The starting design is a 79-residue minibinder that lays two helices against 5-hydroxyisourate hydrolase from Pentapetalae.

Target: MKAEDRVSVIGGHLTATTVSDASVGKTSANPNPTRTRPPITTHVLDVSRGSPAAGIEVQLETWKGPEPRPLFGKSYTGGWAFLGSSTTNNDGRSGQLMSVVDDINPGIYRISFNTGKYCPSGFFPYVSIVFEIKETQKREHFHLPLLLSPFSFSTYRGS

Starting design: HHGGMSPEDEARDVRREHLQFREIQLFVLMVHAADLIRDLQADNVMSEAKKQNLLAQARGLMREAQRYVREVQRMMAAL

Folding the sequences together gives this model.
Amino acid sequence: MKAEDRVSVIGGHLTATTVSDASVGKTSANPNPTRTRPPITTHVLDVSRGSPAAGIEVQLETWKGPEPRPLFGKSYTGGWAFLGSSTTNNDGRSGQLMSVVDDINPGIYRISFNTGKYCPSGFFPYVSIVFEIKETQKREHFHLPLLLSPFSFSTYRGS
Amino acid sequence: HHGGMSPEDEARDVRREHLQFREIQLFVLMVHAADLIRDLQADNVMSEAKKQNLLAQARGLMREAQRYVREVQRMMAAL
């Protein structure tokens, strides 16, 4: 990519970032004010571009197998139950991956990202992240972003 | 009452999540700007006038991103 194009791309993403942030503070009417979003959400950043990653298919599952949790190193032919799927929007956010509920069921969850379709030249055919929600956390919110590069990814737990 | 999240607590958490994502994105853009500056400084093909013009623009992008990081951090501190 030519240097002129790199300047333009960085500038464009800076402008898009400030426009998106300006809309975060807008007031919305909510006639049912307990919980307005599902307990598990995600957000995808394309690290190579410095922009939200739009068009990434995301899937959420919960563990319903024979053990209380999937055992490390054991192969299973089943046990993961589908909860929902969505594709990330232009701000890199998925739609609803599970019902909007006040209490999430404690247990083991798996969130998966179709990174291979998004980045066919990258290293990751898909990315899956397994996490646990404990009984004491059933009213918490779990935000699990993906920071995606062609040959690296990271995640963290937000709220 | 400690059993659940109020609408105000949820709204604050949403704002925090949005701001955290923006902070990370801005740091990534700063890395891209720094890489561009390094590549421009090492370039020996383009004219010196063009190189200095692009360096000025890339450094301007770096300063703008740094300013936005400070604003995002200030907004998060006010939550």

All structures here are computed rather than measured, as is every verdict on whether a mutation strengthens, weakens or preserves binding.

The binder's first helix meets the target's Arg37 and Arg93 at one end, sets Phe21 against a target strand in the middle, and reaches the target's N-terminal helical region at the other end. The second helix also lies along that region, from target Glu4 to Leu14. Every mutation is made in the working design, the best binder so far.

## Trial 1: Positions 10 and 40

What happens to affinity when Glu10Asp + Leu40Tyr is introduced?

Result: Predicted affinity falls sharply. Glu10 rests on target Thr36 and forms a salt bridge with Arg37, while Leu40 only grazes target Ala3. The variant cannot be placed reliably. The shorter aspartate may lack reach, or the tyrosine may not fit, but their effects cannot be separated.

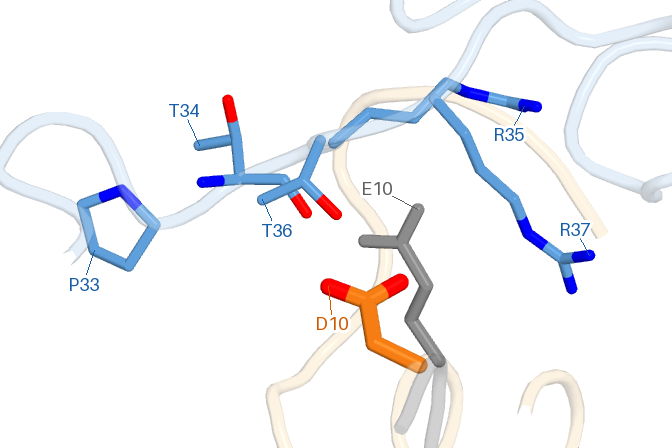
Glu10Asp is overlaid on the earlier pose near target Thr36 and Arg37, with the old side chain gray, the new one orange and target residues blue. Throughout, dashed lines are the polar contacts of just the one model drawn; only those that persist from model to model count as bonds in the text.

## Trial 2: Position 36

With Leu36Gln, would the complex be more or less stable?

Result: Far less stable, by prediction. Leu36 nestles against target Ala3, Arg6 and Val7, and with glutamine no dependable binding arrangement emerges. A polar amide probably suits this largely nonpolar patch poorly.

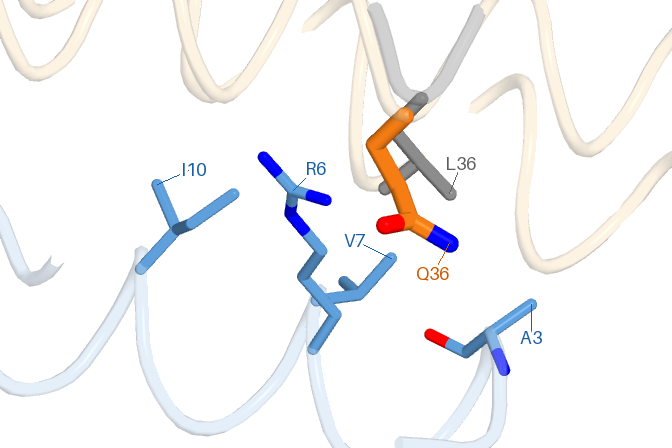
Leu36Gln is shown with target Ala3, Arg6, Val7 and Ile10.

## Trial 3: Position 57

Does binding rise after Gln57Val?

Result: Yes, predicted binding rises, and Val57 joins the working design. Both side chains reach from the second helix to target Val7, but valine plausibly makes the better hydrophobic partner. Elsewhere, binder Glu17 trades hydrogen bonds with target His43 and His143 for a salt bridge to Arg37, so the benefit may not be wholly local.

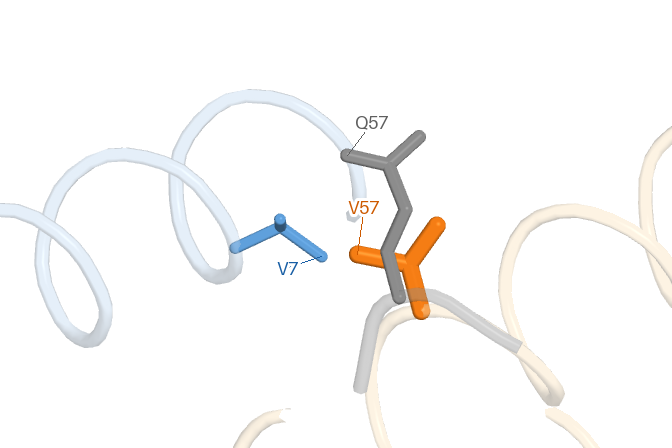
Gln57Val is shown beside target Val7.

## Trial 4: Positions 18 and 75

How does affinity respond to His18Asp + Met75Gln?

Result: Computed affinity rises, and both mutations are carried forward. His18 hydrogen-bonds to target Arg93; aspartate makes a salt bridge there and also touches target Val24. Position 75 hardly meets the target in either form. Charge pairing is a plausible cause, though neither mutation is tested alone, and binder His1 also picks up contacts with target Arg157 and Ser159.

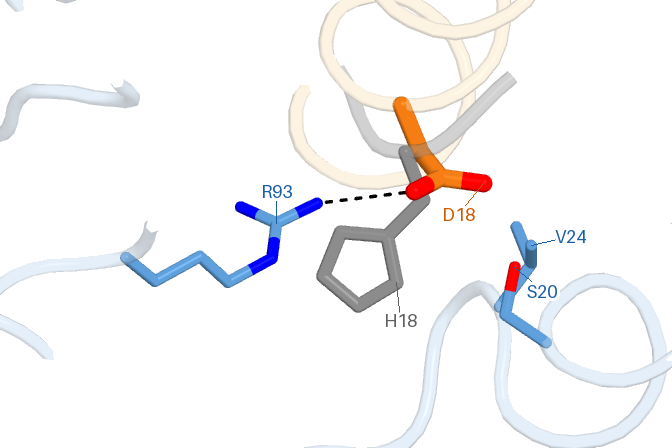
His18Asp is shown with target Ser20, Val24 and Arg93.

## Trial 5: Position 21

Would Phe21Thr make the complex more or less stable?

Result: The modelled complex is much less stable. The Phe21 ring covers target His43, Val44, Leu45 and Pro52. Threonine is presumably too small and polar to fill that space, and the variant finds no convincing position on the target.

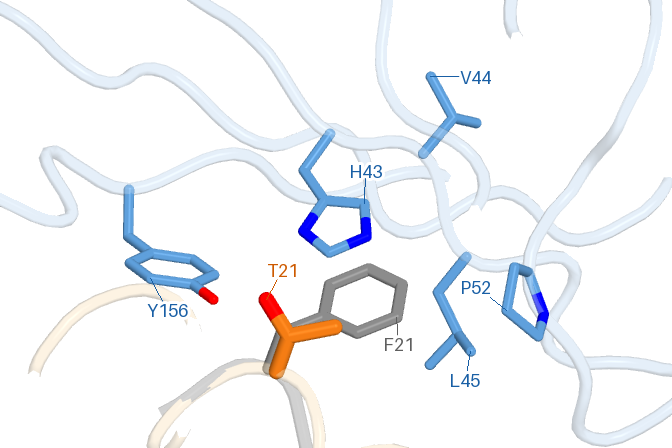
Phe21Thr is overlaid on the earlier pose beside target His43, Val44, Leu45 and Pro52.

## Trial 6: Position 18

Does Asp18Met strengthen binding?

Result: No, predicted binding stays about flat, and Asp18 remains. Methionine gives up the salt bridge to target Arg93 and the contact with Val24, only brushing target Asp21 and Arg93. The salt bridge therefore seems dispensable, at least with this replacement.

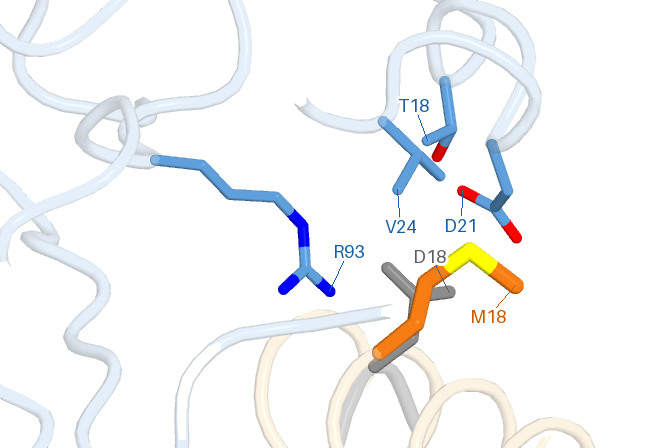
Asp18Met is shown with target Asp21, Val24 and Arg93.

## Trial 7: Position 17

What does Glu17His do to affinity?

Result: Predicted affinity falls. Histidine still lies against target His143 and adds Gly158, but loses the salt bridge to Arg37. Binder Asp13 takes up that arginine, apparently without making up the difference. A negative charge at position 17 likely suits this basic region.

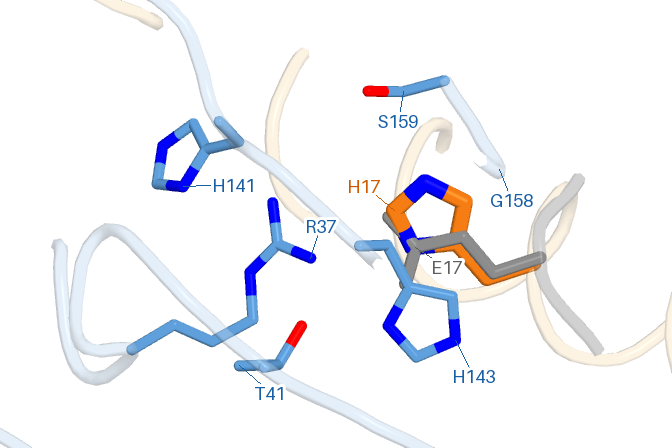
Glu17His is shown with target Arg37, His143 and Gly158.

## Trial 8: Position 15

If Arg15Met goes in, is the complex more or less stable?

Result: About equally stable in the model, so Arg15 stays. Arginine leans on target Val24, whereas methionine just skims Gly25. This contact with a target loop appears to contribute little.

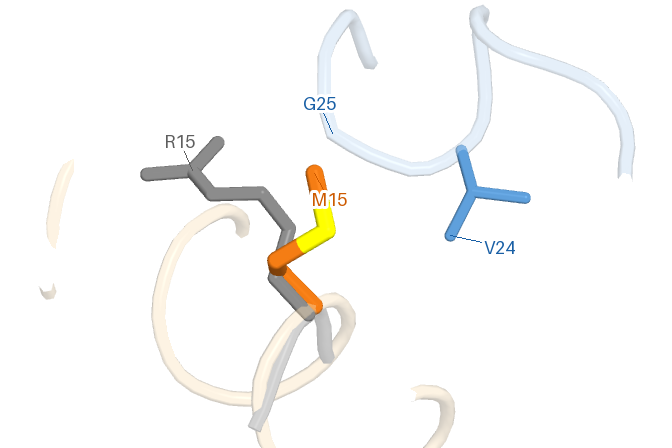
Arg15Met is shown near target Val24 and Gly25.

## Trial 9: Position 26

Is binding stronger after Leu26Ile?

Result: No, computed binding is roughly level, and Leu26 is retained. The side chain shifts from target Thr17 to Leu14, so one packing contact may simply replace another. Binder His1 lets go of target Arg157 and Ser159, which suggests those contacts matter little.

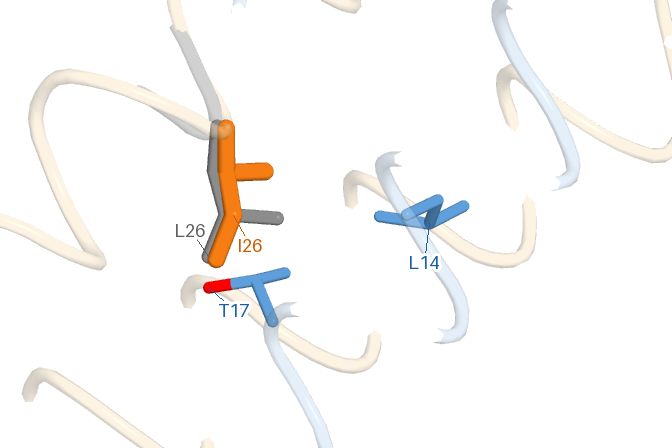
Leu26Ile is shown with target Leu14 and Thr17.

## Trial 10: Position 18

What happens to affinity with Asp18Leu?

Result: Predicted affinity drops steeply. Leucine keeps the contact with target Val24 and loses the salt bridge to Arg93. Yet methionine loses the same bridge at no evident cost, so the contacts do not explain why leucine fares so badly.

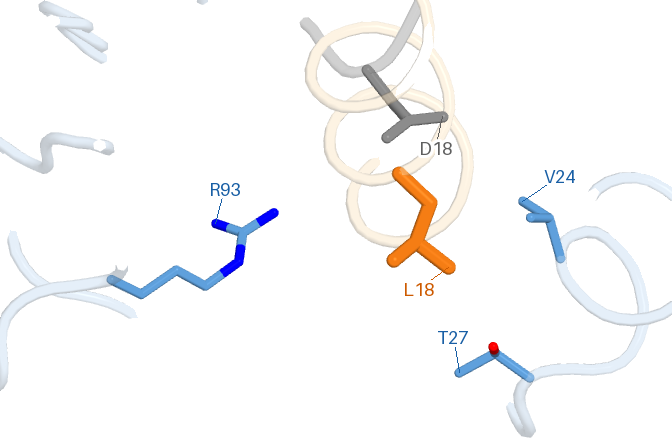
Asp18Leu is shown with target Val24, Thr27 and Arg93.

## Trial 11: Positions 21 and 22

Would the complex gain or lose stability with Phe21Leu + Arg22Tyr?

Result: It is predicted to lose a great deal. Leu21 reaches only target His43, abandoning Val44, Leu45 and Pro52. Tyr22 exchanges arginine's salt bridge with target Asp21 for hydrogen bonds to the backbone of Thr17 and Thr18. Losing the ring at 21 is a likely cause, given Phe21Thr, but the tyrosine may share the blame.

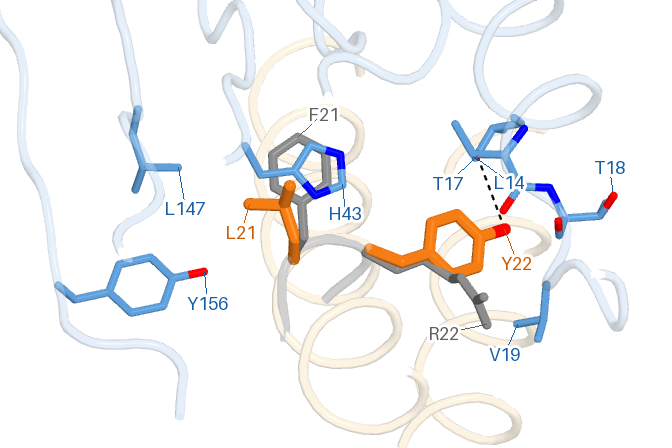
Phe21Leu + Arg22Tyr is shown with target Thr17, Thr18, Val19 and His43.

## Trial 12: Position 25

Does binding rise after Gln25Ile?

Result: No, modelled binding falls. Gln25 fits against target Leu45 and Gly50 while hydrogen-bonding to Thr17 and the Gly50 backbone. Isoleucine touches target Leu45 and Pro52, but its side chain cannot form hydrogen bonds, and packing alone seems an inadequate substitute.

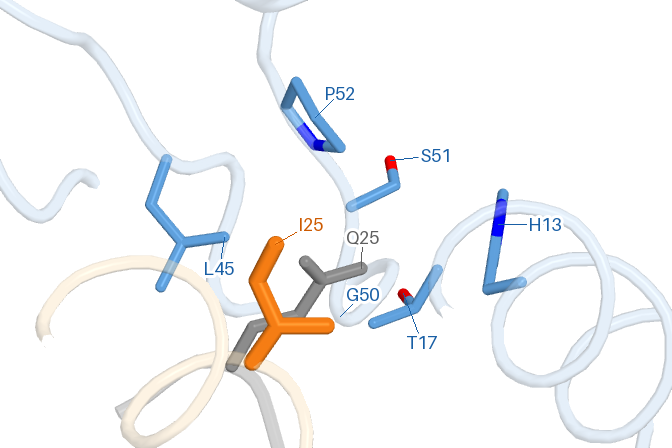
Gln25Ile is shown with target Thr17, Leu45, Gly50 and Pro52.

## Trial 13: Position 68

How does Tyr68Gln affect affinity?

Result: Predicted affinity rises, and Gln68 enters the working design. On the second helix, tyrosine lies over target Leu14 and Thr18; glutamine instead hydrogen-bonds to the Leu14 backbone, which may suit a slimmer polar group. Other shifts could contribute: binder Glu17 gains a salt bridge to target Arg93, and binder Arg22 leaves target Asp21 for Val19 and the His13 backbone. The gain comes despite binder Gln25 losing its bond to target Thr17.

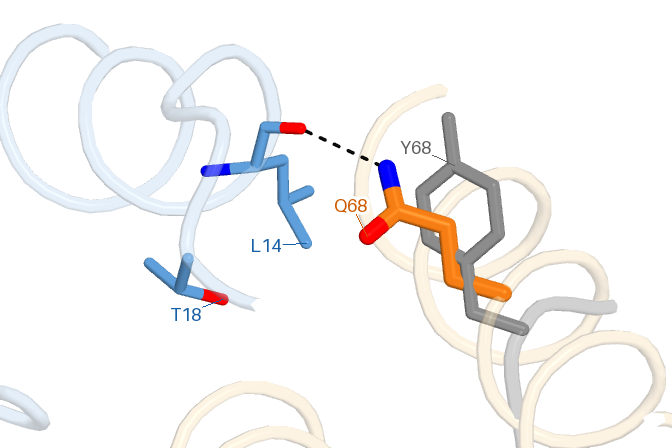
Tyr68Gln is shown beside target Leu14 and Thr18.

## Trial 14: Positions 21 and 68

With Phe21His + Gln68Phe, is the complex more or less stable?

Result: Far less stable, as computed. No trustworthy placement emerges, so the new contacts are unknown. Histidine offers a smaller, more polar ring to the patch around target Leu45, and phenylalanine cannot keep glutamine's bond to the target's Leu14 backbone. Either could hurt.

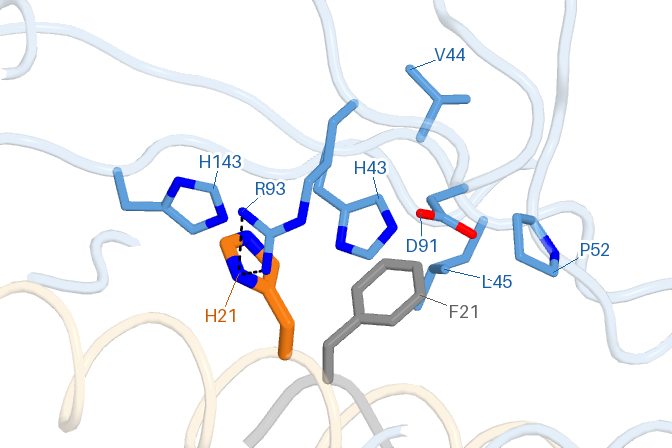
Phe21His is shown with target His43, Val44, Leu45 and Pro52.

## Trial 15: Position 32

Does His32Leu improve binding?

Result: No, predicted binding holds about steady, and His32 stays. Histidine touches target Ile10, Ser48 and Arg49 and hydrogen-bonds to the Val47 backbone. Leucine retains only target Ile10; perhaps a better hydrophobic match there offsets the losses.

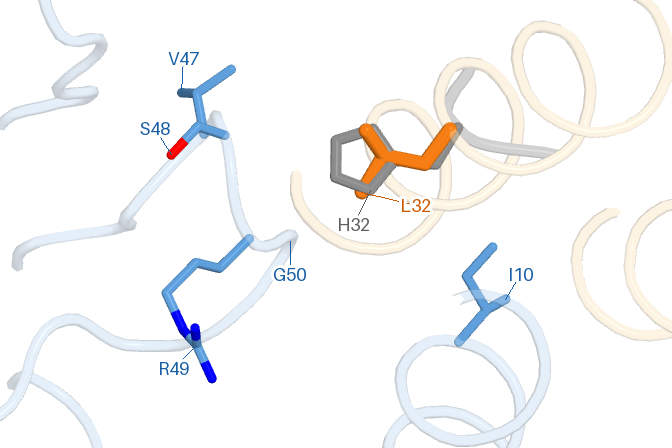
His32Leu is shown with target Ile10, Val47, Ser48 and Arg49.

## Trial 16: Position 25

What happens to affinity when Gln25Tyr is introduced?

Result: Computed affinity falls a long way. Tyrosine hydrogen-bonds to target His13 and spreads onto Ser51 and Pro52, but, like isoleucine, forfeits the bond to the Gly50 backbone. Binder Phe21 also loses touch with target Pro52, suggesting that the bulky newcomer crowds its neighbour.

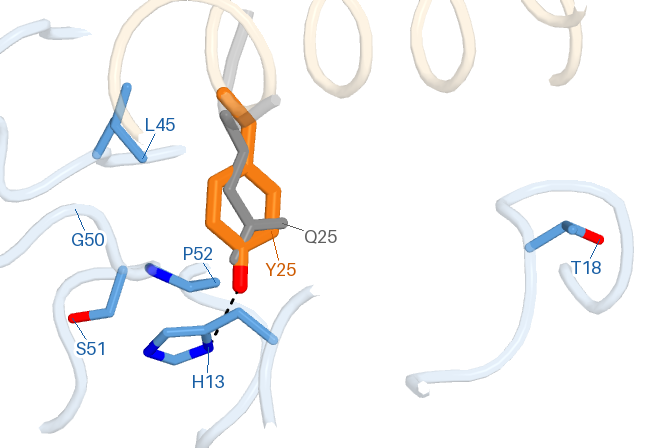
Gln25Tyr is shown with target His13, Gly50, Ser51 and Pro52.

## Trial 17: Positions 17 and 65

Would Glu17Arg + Ala65Phe leave the complex more or less stable?

Result: Much less stable, according to the prediction. Glu17 pairs with target Arg37 and Arg93. Arginine loses both bridges and brings positive charge close to Arg37, though it hydrogen-bonds to target Thr41, His141 and Ser159. Phe65 keeps alanine's contact with target Leu14 and adds Ile10. Repulsion is a reasonable suspect, but the added bulk at 65 is not tested separately.

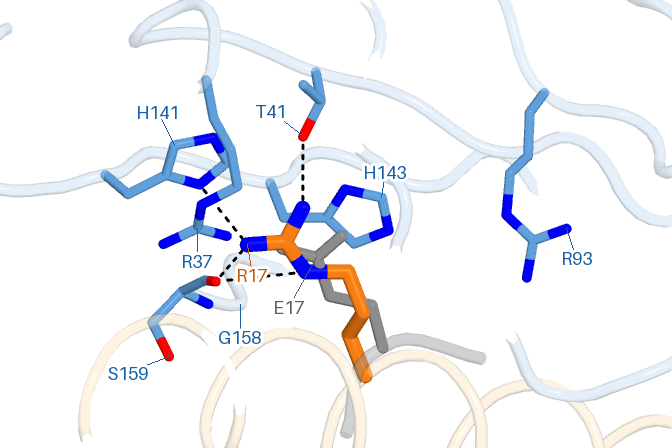
Glu17Arg is shown with target Arg37, Thr41, Arg93 and His141.

## Trial 18: Positions 7 and 14

Does binding rise after Pro7Glu + Val14Ile?

Result: No, predicted binding stays about flat, and neither mutation is kept. Pro7 has no consistent partner in the working design, and glutamate scarcely reaches target Thr36. Isoleucine rests on target Arg37 as valine does, so the interface changes little.

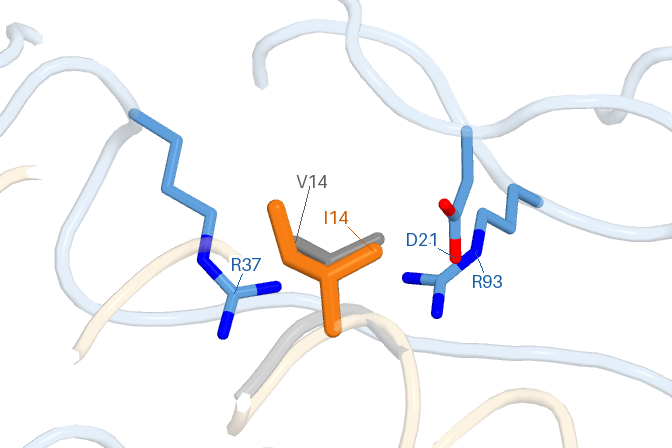
Val14Ile is shown with target Asp21, Arg37 and Arg93.

## What the target wants

The best design comes from trial 13 and carries His18Asp + Gln57Val + Tyr68Gln + Met75Gln. It is predicted to bind far better than the starting design.

Final design: HHGGMSPEDEARDVRREDLQFREIQLFVLMVHAADLIRDLQADNVMSEAKKQNLLAVARGLMREAQRQVREVQRQMAAL

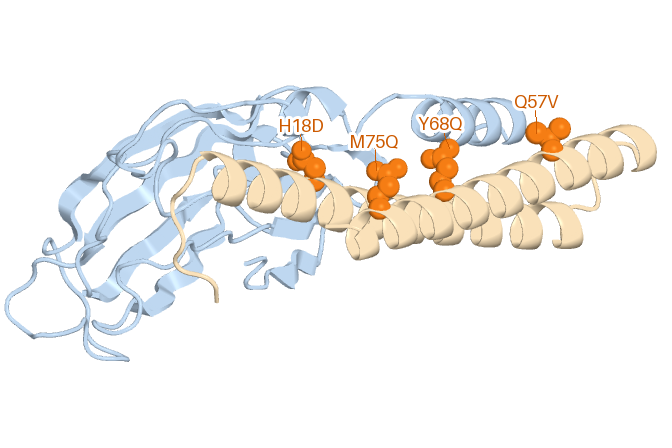
The whole final complex is shown with the target pale blue, the binder pale orange and the side chains that differ from the start as orange spheres.

Along the binder's first helix, the predictions favor a large nonpolar ring at 21 over target His43 to Leu45, and leucine at 36 against target Ala3 and Val7. They also favor glutamate at 17, near target Arg37 and Arg93, and glutamine at 25, bonded to the target's Gly50 backbone. On the second helix, they prefer a compact hydrophobic residue at 57 beside target Val7, and glutamine at 68, reaching the target's Leu14 backbone.

Binder positions 7, 14, 15, 26 and 32 tolerate the replacements tried. Position 18 accepts aspartate or methionine but not leucine, and keeping Glu10 and Leu40 is prudent, since changing them together is costly. The predictions argue against shrinking the side chain at 21, making 36 polar, removing or reversing the charge at 17, and trading the backbone hydrogen bond at 25 for more packing.